The target is the biotin carboxyl carrier protein of bacterial acetyl-CoA carboxylase, the subunit that carries biotin between the enzyme's catalytic sites. The binding site is a largely hydrophobic surface of strands and loops, approached here by a helical minibinder of 86 residues.

Target sequence: MNLKEIKEILELLKGSDVTELEVARGDNRLKVRRGSVAEVRPAAAAPPPPPPAPAKEAAPKPNVKEIVSPIVGTFYRAPAPDAAPFVEVGARVTKGQVLCIVEAMKIMNQIESDASGTVAAILVENAQPVAYGQPLFHIALD

Starting binder: GPPYAREQTPREREIYRLMMEMIHEMHDLMQAADRPLSRRRFKRILNRYLKRVPKEDREAFREQMELNLAAMNAHARRELRRRAAQ

The predicted pose of the binder on its target:
Amino acid sequence: MNLKEIKEILELLKGSDVTELEVARGDNRLKVRRGSVAEVRPAAAAPPPPPPAPAKEAAPKPNVKEIVSPIVGTFYRAPAPDAAPFVEVGARVTKGQVLCIVEAMKIMNQIESDASGTVAAILVENAQPVAYGQPLFHIALD
Amino acid sequence: GPPYAREQTPREREIYRLMMEMIHEMHDLMQAADRPLSRRRFKRILNRYLKRVPKEDREAFREQMELNLAAMNAHARRELRRRAAQ
Repeated sequence: MNLKEIKEILELLKGSDVTELEVARGDNRLKVRRGSVAEVRPAAAAPPPPPPAPAKEAAPKPNVKEIVSPIVGTFYRAPAPDAAPFVEVGARVTKGQVLCIVEAMKIMNQIESDASGTVAAILVENAQPVAYGQPLFHIALD
Repeated sequence: GPPYAREQTPREREIYRLMMEMIHEMHDLMQAADRPLSRRRFKRILNRYLKRVPKEDREAFREQMELNLAAMNAHARRELRRRAAQ
């Protein structure tokens, strides 16, 4: 693509609500992204929609600690595909206890509880993508 | 046993530590400015951290931090909208 065509595309984008455009012409690729609002997408791009807000969570109670994902990644409830989950709803946990894994860059990162109590809710299903700050667990404090 | 919980290598642990350190720095800047982090400032920070990342891991680190930036900025924008509506 030449500079004249690129300028025309950019002018069209100025007048629209398009946030991302990709144009391919032969061996040439042009990808344009405008930053207004962006949802997190896993790089591996299986297009299940990103999990919306945790629609099944109960509202936090005054004595509840919320455990969030510190990174974008993939949530796993168990140490292995065929293993029992680290915790279930109703399980007693202590501070520092591993609750799940969030995989990023093929690195399996153990997420620990930062409080002692009882698992009141698990807000994400196994093998689902999670975003920075996304709630994963509610821990009812002692 | 199965692959999820295999022992992390020292290299994988260091890369994760660098990711978390950078996320913390980005978060602090976003909180101080009370707004999303700009692409320009992000790239300045990223370039500094990339020098500490092994060469073979730099592209993956960049891609992961791009995902983290997008998620962190989306979160910040939602919080700003929530406060504006109250």

The structures are computed, and every verdict on binding comes from a prediction of the interface, not a measurement.

At the start, the binder's N-terminal loop lies along target Y76 and P79 to P81, then reaches I107 to N109. Helix 1 covers target P70, I71, M105, I107, N109 and Y132, while helix 3 meets V72, M105 and Y132. Each step alters the working design, the best so far, and is compared with it.

## Step 1: H27Y + F61L

Binder H27, in helix 1, only grazes target Y132, and F61, in helix 3, rests on target M105. With both swaps the modelled interaction gets weaker, and no reliable pose emerges. Leucine may cover the methionine less well than a phenyl ring, or tyrosine may crowd position 27, but the two effects cannot be separated.

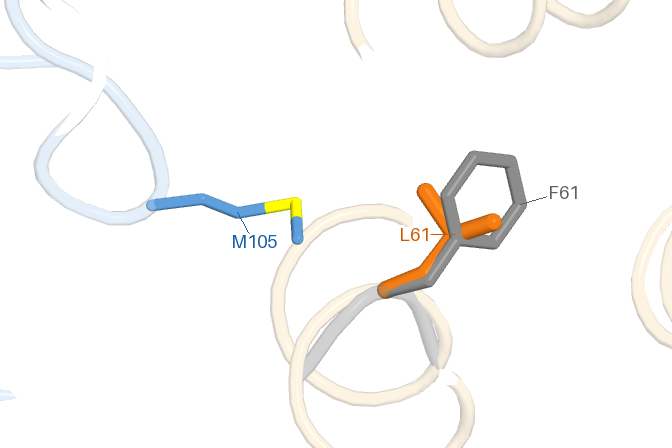
F61L overlaid on the earlier pose near target M105, with the old side chain gray, the new one orange and target residues blue. Here and below, any dashes link polar atoms that lie close in one sampled model; only those that persist from model to model count as bonds in the text.

## Step 2: Q8L

The binder's loop residue Q8 lies against target I107 and hydrogen-bonds to N109 and the backbone of M108. Leucine leaves the predicted strength about the same, so Q8 stays. L8 keeps the I107 contact without the hydrogen bonds. Perhaps burying a nonpolar side chain makes up for their loss.

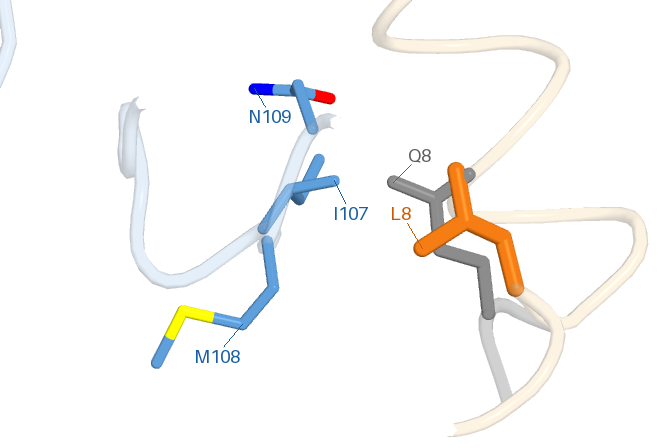
Q8L beside target I107, M108 and N109.

## Step 3: I15Y

In helix 1, binder I15 sits against target M105 and I107. Tyrosine makes the modelled interaction much weaker, and the binder can no longer be placed with confidence. A long, rigid ring probably does not fit where a compact aliphatic group meets these hydrophobic residues.

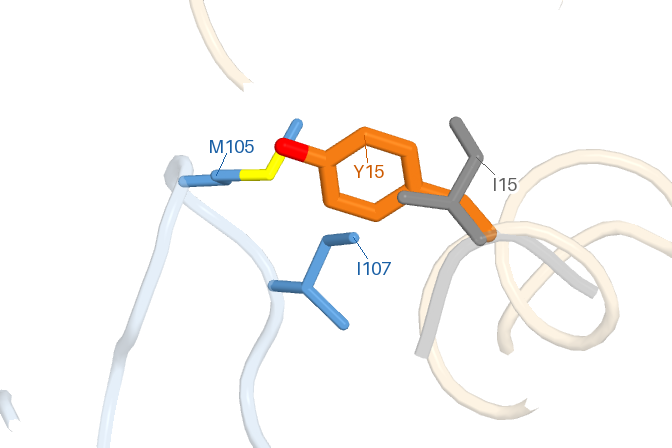
I15Y overlaid on the earlier pose, with target M105 and I107.

## Step 4: N68W

Binder N68, in helix 3, touches target V72 and hydrogen-bonds to its backbone. Predicted binding falls sharply with tryptophan, leaving no dependable pose. The large indole is unlikely to reproduce the small amide's hydrogen bond and may push the helix away.

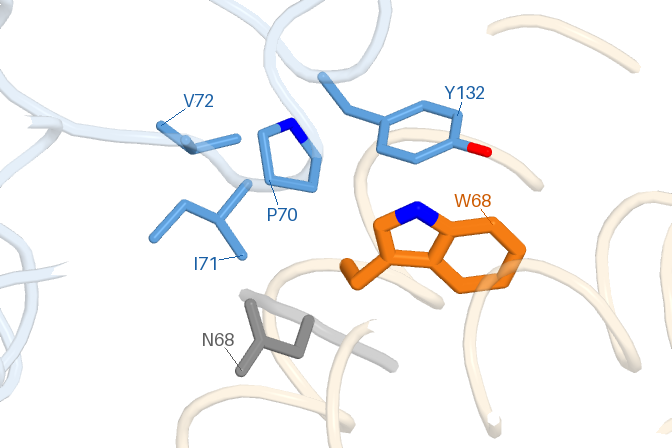
N68W among target P70, I71, V72 and Y132.

## Step 5: A5Y

Binder A5, in the N-terminal loop, contacts target P79 and forms a backbone-to-backbone hydrogen bond with it. The modelled interaction gets stronger, and A5Y enters the working design. Y5 preserves those contacts and extends to target I101, M108 and Q110. Elsewhere, binder H75 now meets target Y132. The ring seems to fill a mostly nonpolar space that alanine cannot reach.

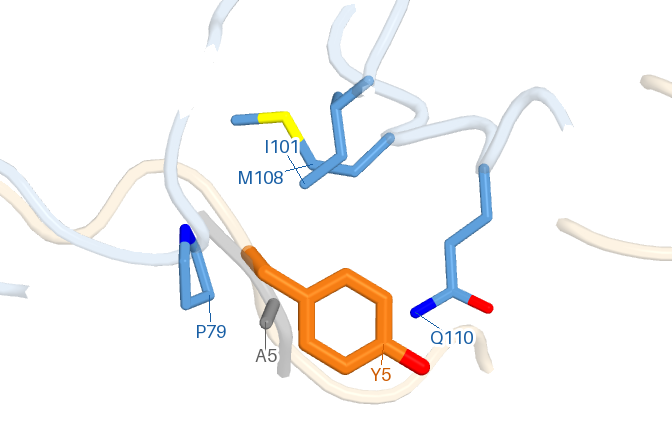
A5Y with target P79, I101, M108 and Q110.

## Step 6: N68S

Serine now replaces the binder asparagine that touches target V72 and bonds to its backbone. The result is a far weaker modelled interaction with no trustworthy pose. Serine is polar but probably too short to make the same bond. Since both a larger and a smaller residue fare badly, asparagine's reach and geometry appear to matter.

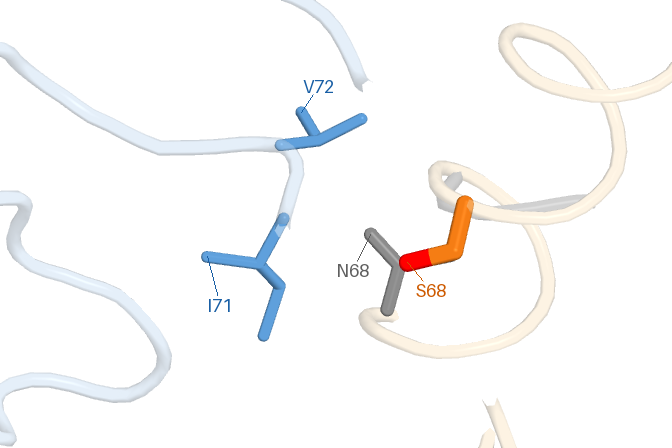
N68S overlaid on the earlier pose, near target I71 and V72.

## Step 7: Y16E

In the working design, binder Y16 of helix 1 leans on target N109. Glutamate greatly weakens the predicted interaction, and the binder's position becomes uncertain. The swap removes a broad ring and brings a charge near a largely nonpolar surface, either of which could be costly.

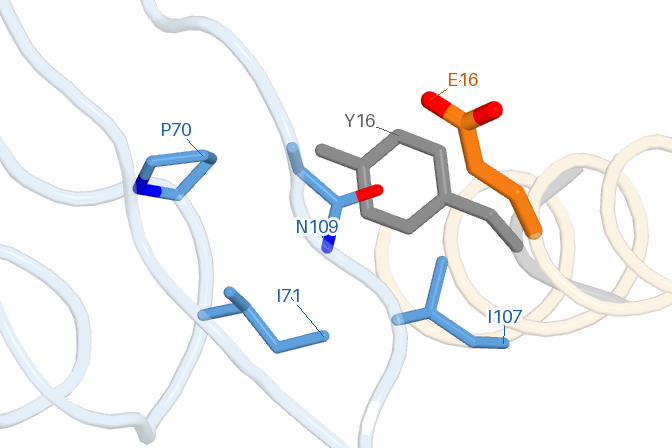
Y16E overlaid on the earlier pose, with target P70, I71, I107 and N109.

## Step 8: P2Q + I15L

Binder P2, near the tip of the loop, just brushes target P81, while I15 contacts target M105 and I107. The modelled interaction is essentially unchanged, and neither swap is kept. Q2 lies against target Y76 and P81 and hydrogen-bonds to N126 and the backbone of A78. L15 holds I107 but loses M105. A gain may offset a loss, or both swaps may matter little.

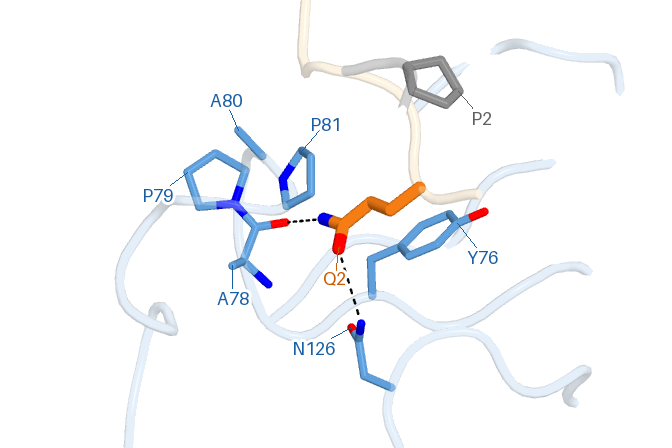
P2Q, with the old binder overlaid on the new pose, near target Y76, A78, P81 and N126.

## Step 9: R6W + Q64V

The binder's loop residue R6 has no lasting contact with the target. Q64, in helix 3, touches target M105 and hydrogen-bonds to the backbone of V72. Together the swaps make the modelled interaction much weaker, without a credible pose. Valine cannot form that side-chain bond and suits helices poorly, so it is the likelier cause, although tryptophan may contribute.

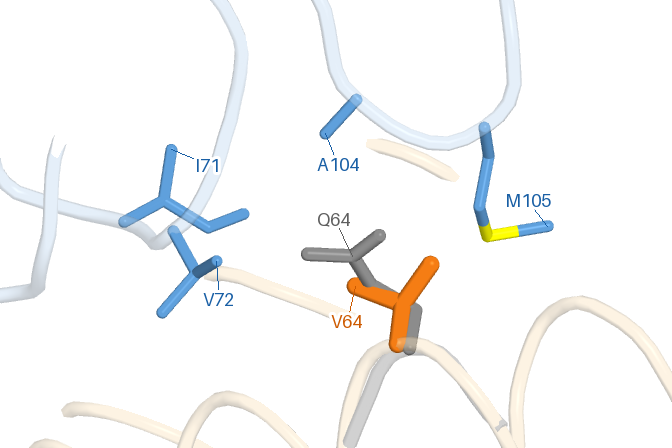
Q64V overlaid on the earlier pose, with target I71, V72, A104 and M105.

## Step 10: I23Y + H75V

Binder I23, in helix 1, contacts target I71 and Y132, and H75, in helix 3, also meets Y132. Predicted binding drops steeply, and no pose can be relied on. Tyrosine may overfill position 23, or valine may fall short of the target's ring. This pairing does not show which.

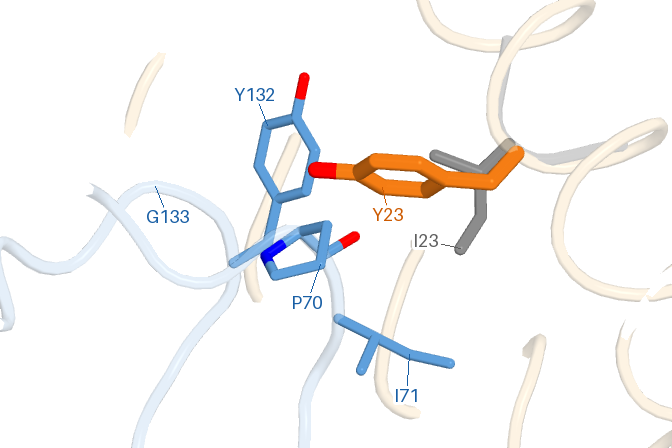
I23Y overlaid on the earlier pose, near target P70, I71 and Y132.

## Step 11: Y16L

Leucine takes the place of the binder tyrosine resting on target N109. The modelled interaction gets weaker. L16 touches target I107 and N109, and binder Q64 and A71 gain contacts with target A104 and Y132, respectively. However, binder Q8 loses its hydrogen bond to target N109, and binder I23 leaves target Y132. Leucine costs less than glutamate did, suggesting that nonpolar bulk helps here but does not fully replace tyrosine's ring and hydroxyl.

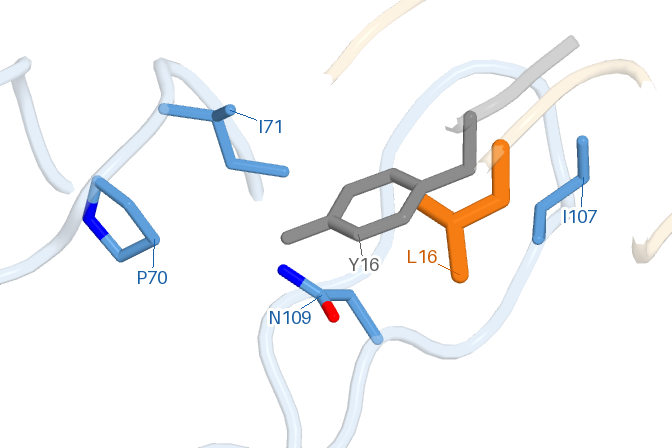
Y16L beside target P70, I71, I107 and N109.

## Step 12: I23S

This swap changes only binder I23, which lies against target I71 and Y132. A much weaker modelled interaction follows, with no convincing pose. Small, polar serine probably leaves a gap beside those residues. Together with step 10, this suggests a preference for a medium-sized hydrophobic side chain.

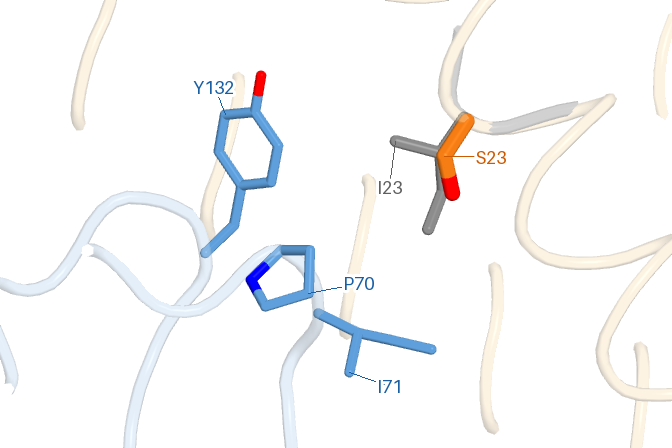
I23S overlaid on the earlier pose, with target P70, I71 and Y132.

## Step 13: N68L + A71F

In helix 3, binder N68 bonds to the backbone of target V72, and binder A71 lightly touches target V72, A131 and Y132. The pair weakens the modelled interaction. L68 contacts target I71 and Y132 but makes no hydrogen bond. F71 presses on target V72, A131 and Y132 and also reaches L13, V18 and L21. Meanwhile, binder I23 and H75 lose their contacts with the target. The added hydrophobic surface apparently does not repay the lost bond and disturbed packing, though neither swap can be blamed alone.

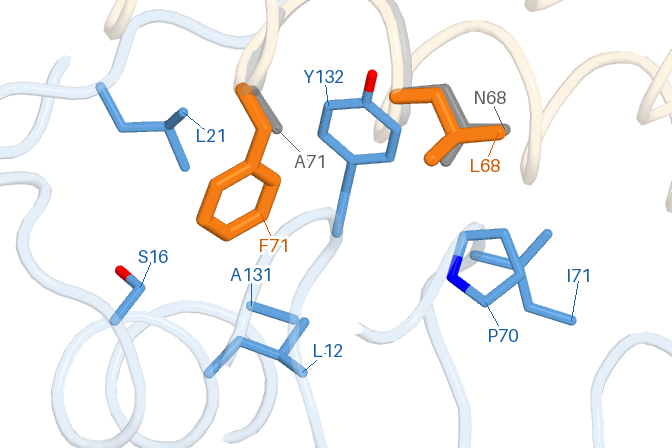
N68L + A71F, with the old binder overlaid on the new pose, near target L21, I71, A131 and Y132.

## Step 14: A71S

Binder A71, with its faint contacts to target V72, A131 and Y132, becomes serine. The modelled interaction gets much stronger, and the swap is carried forward alongside A5Y. S71 hydrogen-bonds to the backbone of target Y132, although binder I23 loses touch with that residue. A hydroxyl probably suits this spot because it satisfies a backbone group while adding very little bulk.

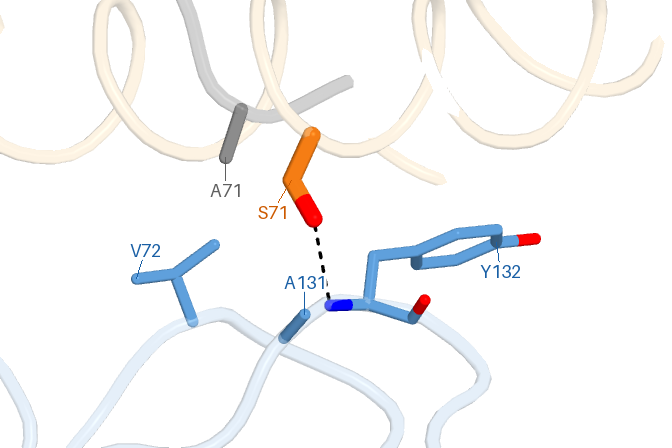
A71S next to target V72, A131 and Y132.

## Step 15: Q8N + S71N

Binder Q8 touches target I107 and bonds to N109 and the M108 backbone, while binder S71 bonds to the backbone of target Y132. With asparagine at both positions, the modelled interaction is far weaker. N8 retains only the M108 bond, and N71 contacts target V72 and A131 without bonding to Y132. Binder M19 gains target I71 and binder I23 regains target Y132, but binder H75 loses it. Because leucine was tolerated at position 8, the missing serine bond is the likelier explanation, though it is not tested alone.

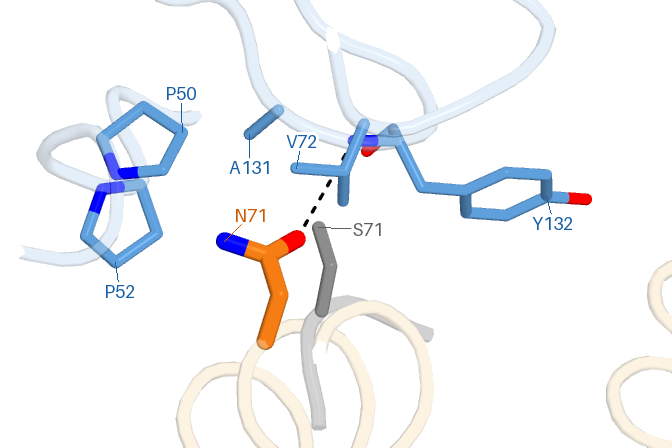
S71N with target V72, A131 and Y132.

## Step 16: Y4R + A60E

The binder's loop residue Y4 rests on target A80, and A60, in helix 3, hardly reaches target M105. The modelled interaction strengthens, and both swaps are kept. R4 still touches target A80 and adds a salt bridge to D82, while E60 lies against M105. In helix 1, binder Y16 gains a hydrogen bond to target N109, and binder M19 and M20 settle on target I71. Charge pairing and fuller coverage of the methionine could both help, and their shares are unknown.

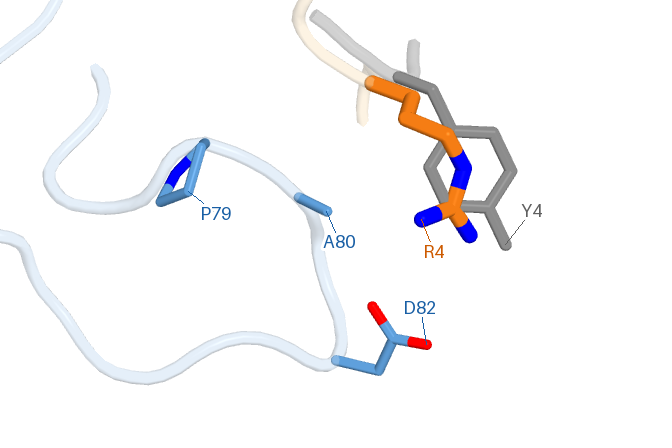
Y4R, with the old binder overlaid on the new pose, beside target P79, A80 and D82.

## What the target wants

The best design carries Y4R + A5Y + A60E + A71S. Its interface is modelled with confidence, and it is predicted to bind much more strongly than the starting design.

Final binder: GPPRYREQTPREREIYRLMMEMIHEMHDLMQAADRPLSRRRFKRILNRYLKRVPKEDREEFREQMELNLASMNAHARRELRRRAAQ

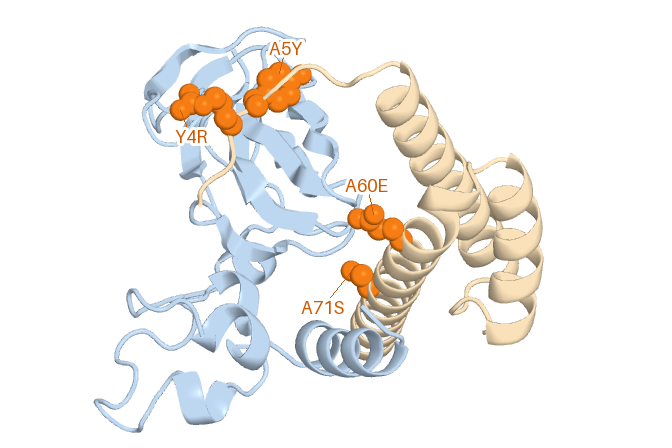
The final complex, with the target pale blue, the binder pale orange and side chains that differ from the start as orange spheres.

The predictions favor a hydrophobic center with closely fitted side chains. Binder position 15 suits a compact aliphatic residue against target M105 and I107, and position 23 suits isoleucine against target I71. Tyrosine is preferred at binder position 16, beside target N109, and at position 5, where it reaches target P79, I101, M108 and Q110.

They also favor polar groups of the right length to reach the target's backbone: binder S71 for target Y132, and binder N68 and probably Q64 for target V72. Binder R4 near target D82 and binder E60 on target M105 are supported as a pair. Binder F61, also on M105, is worth retaining, although it was never changed alone.

The swaps to avoid, by these predictions, are a bulky ring at binder position 15, glutamate or leucine at 16, serine at 23, and the tested replacements for N68. Larger residues at binder position 71 also look unpromising, though they appeared only in combinations. Extra contacts alone do not ensure a stronger modelled interaction, and the largest predicted gain comes from adding one well-placed hydroxyl.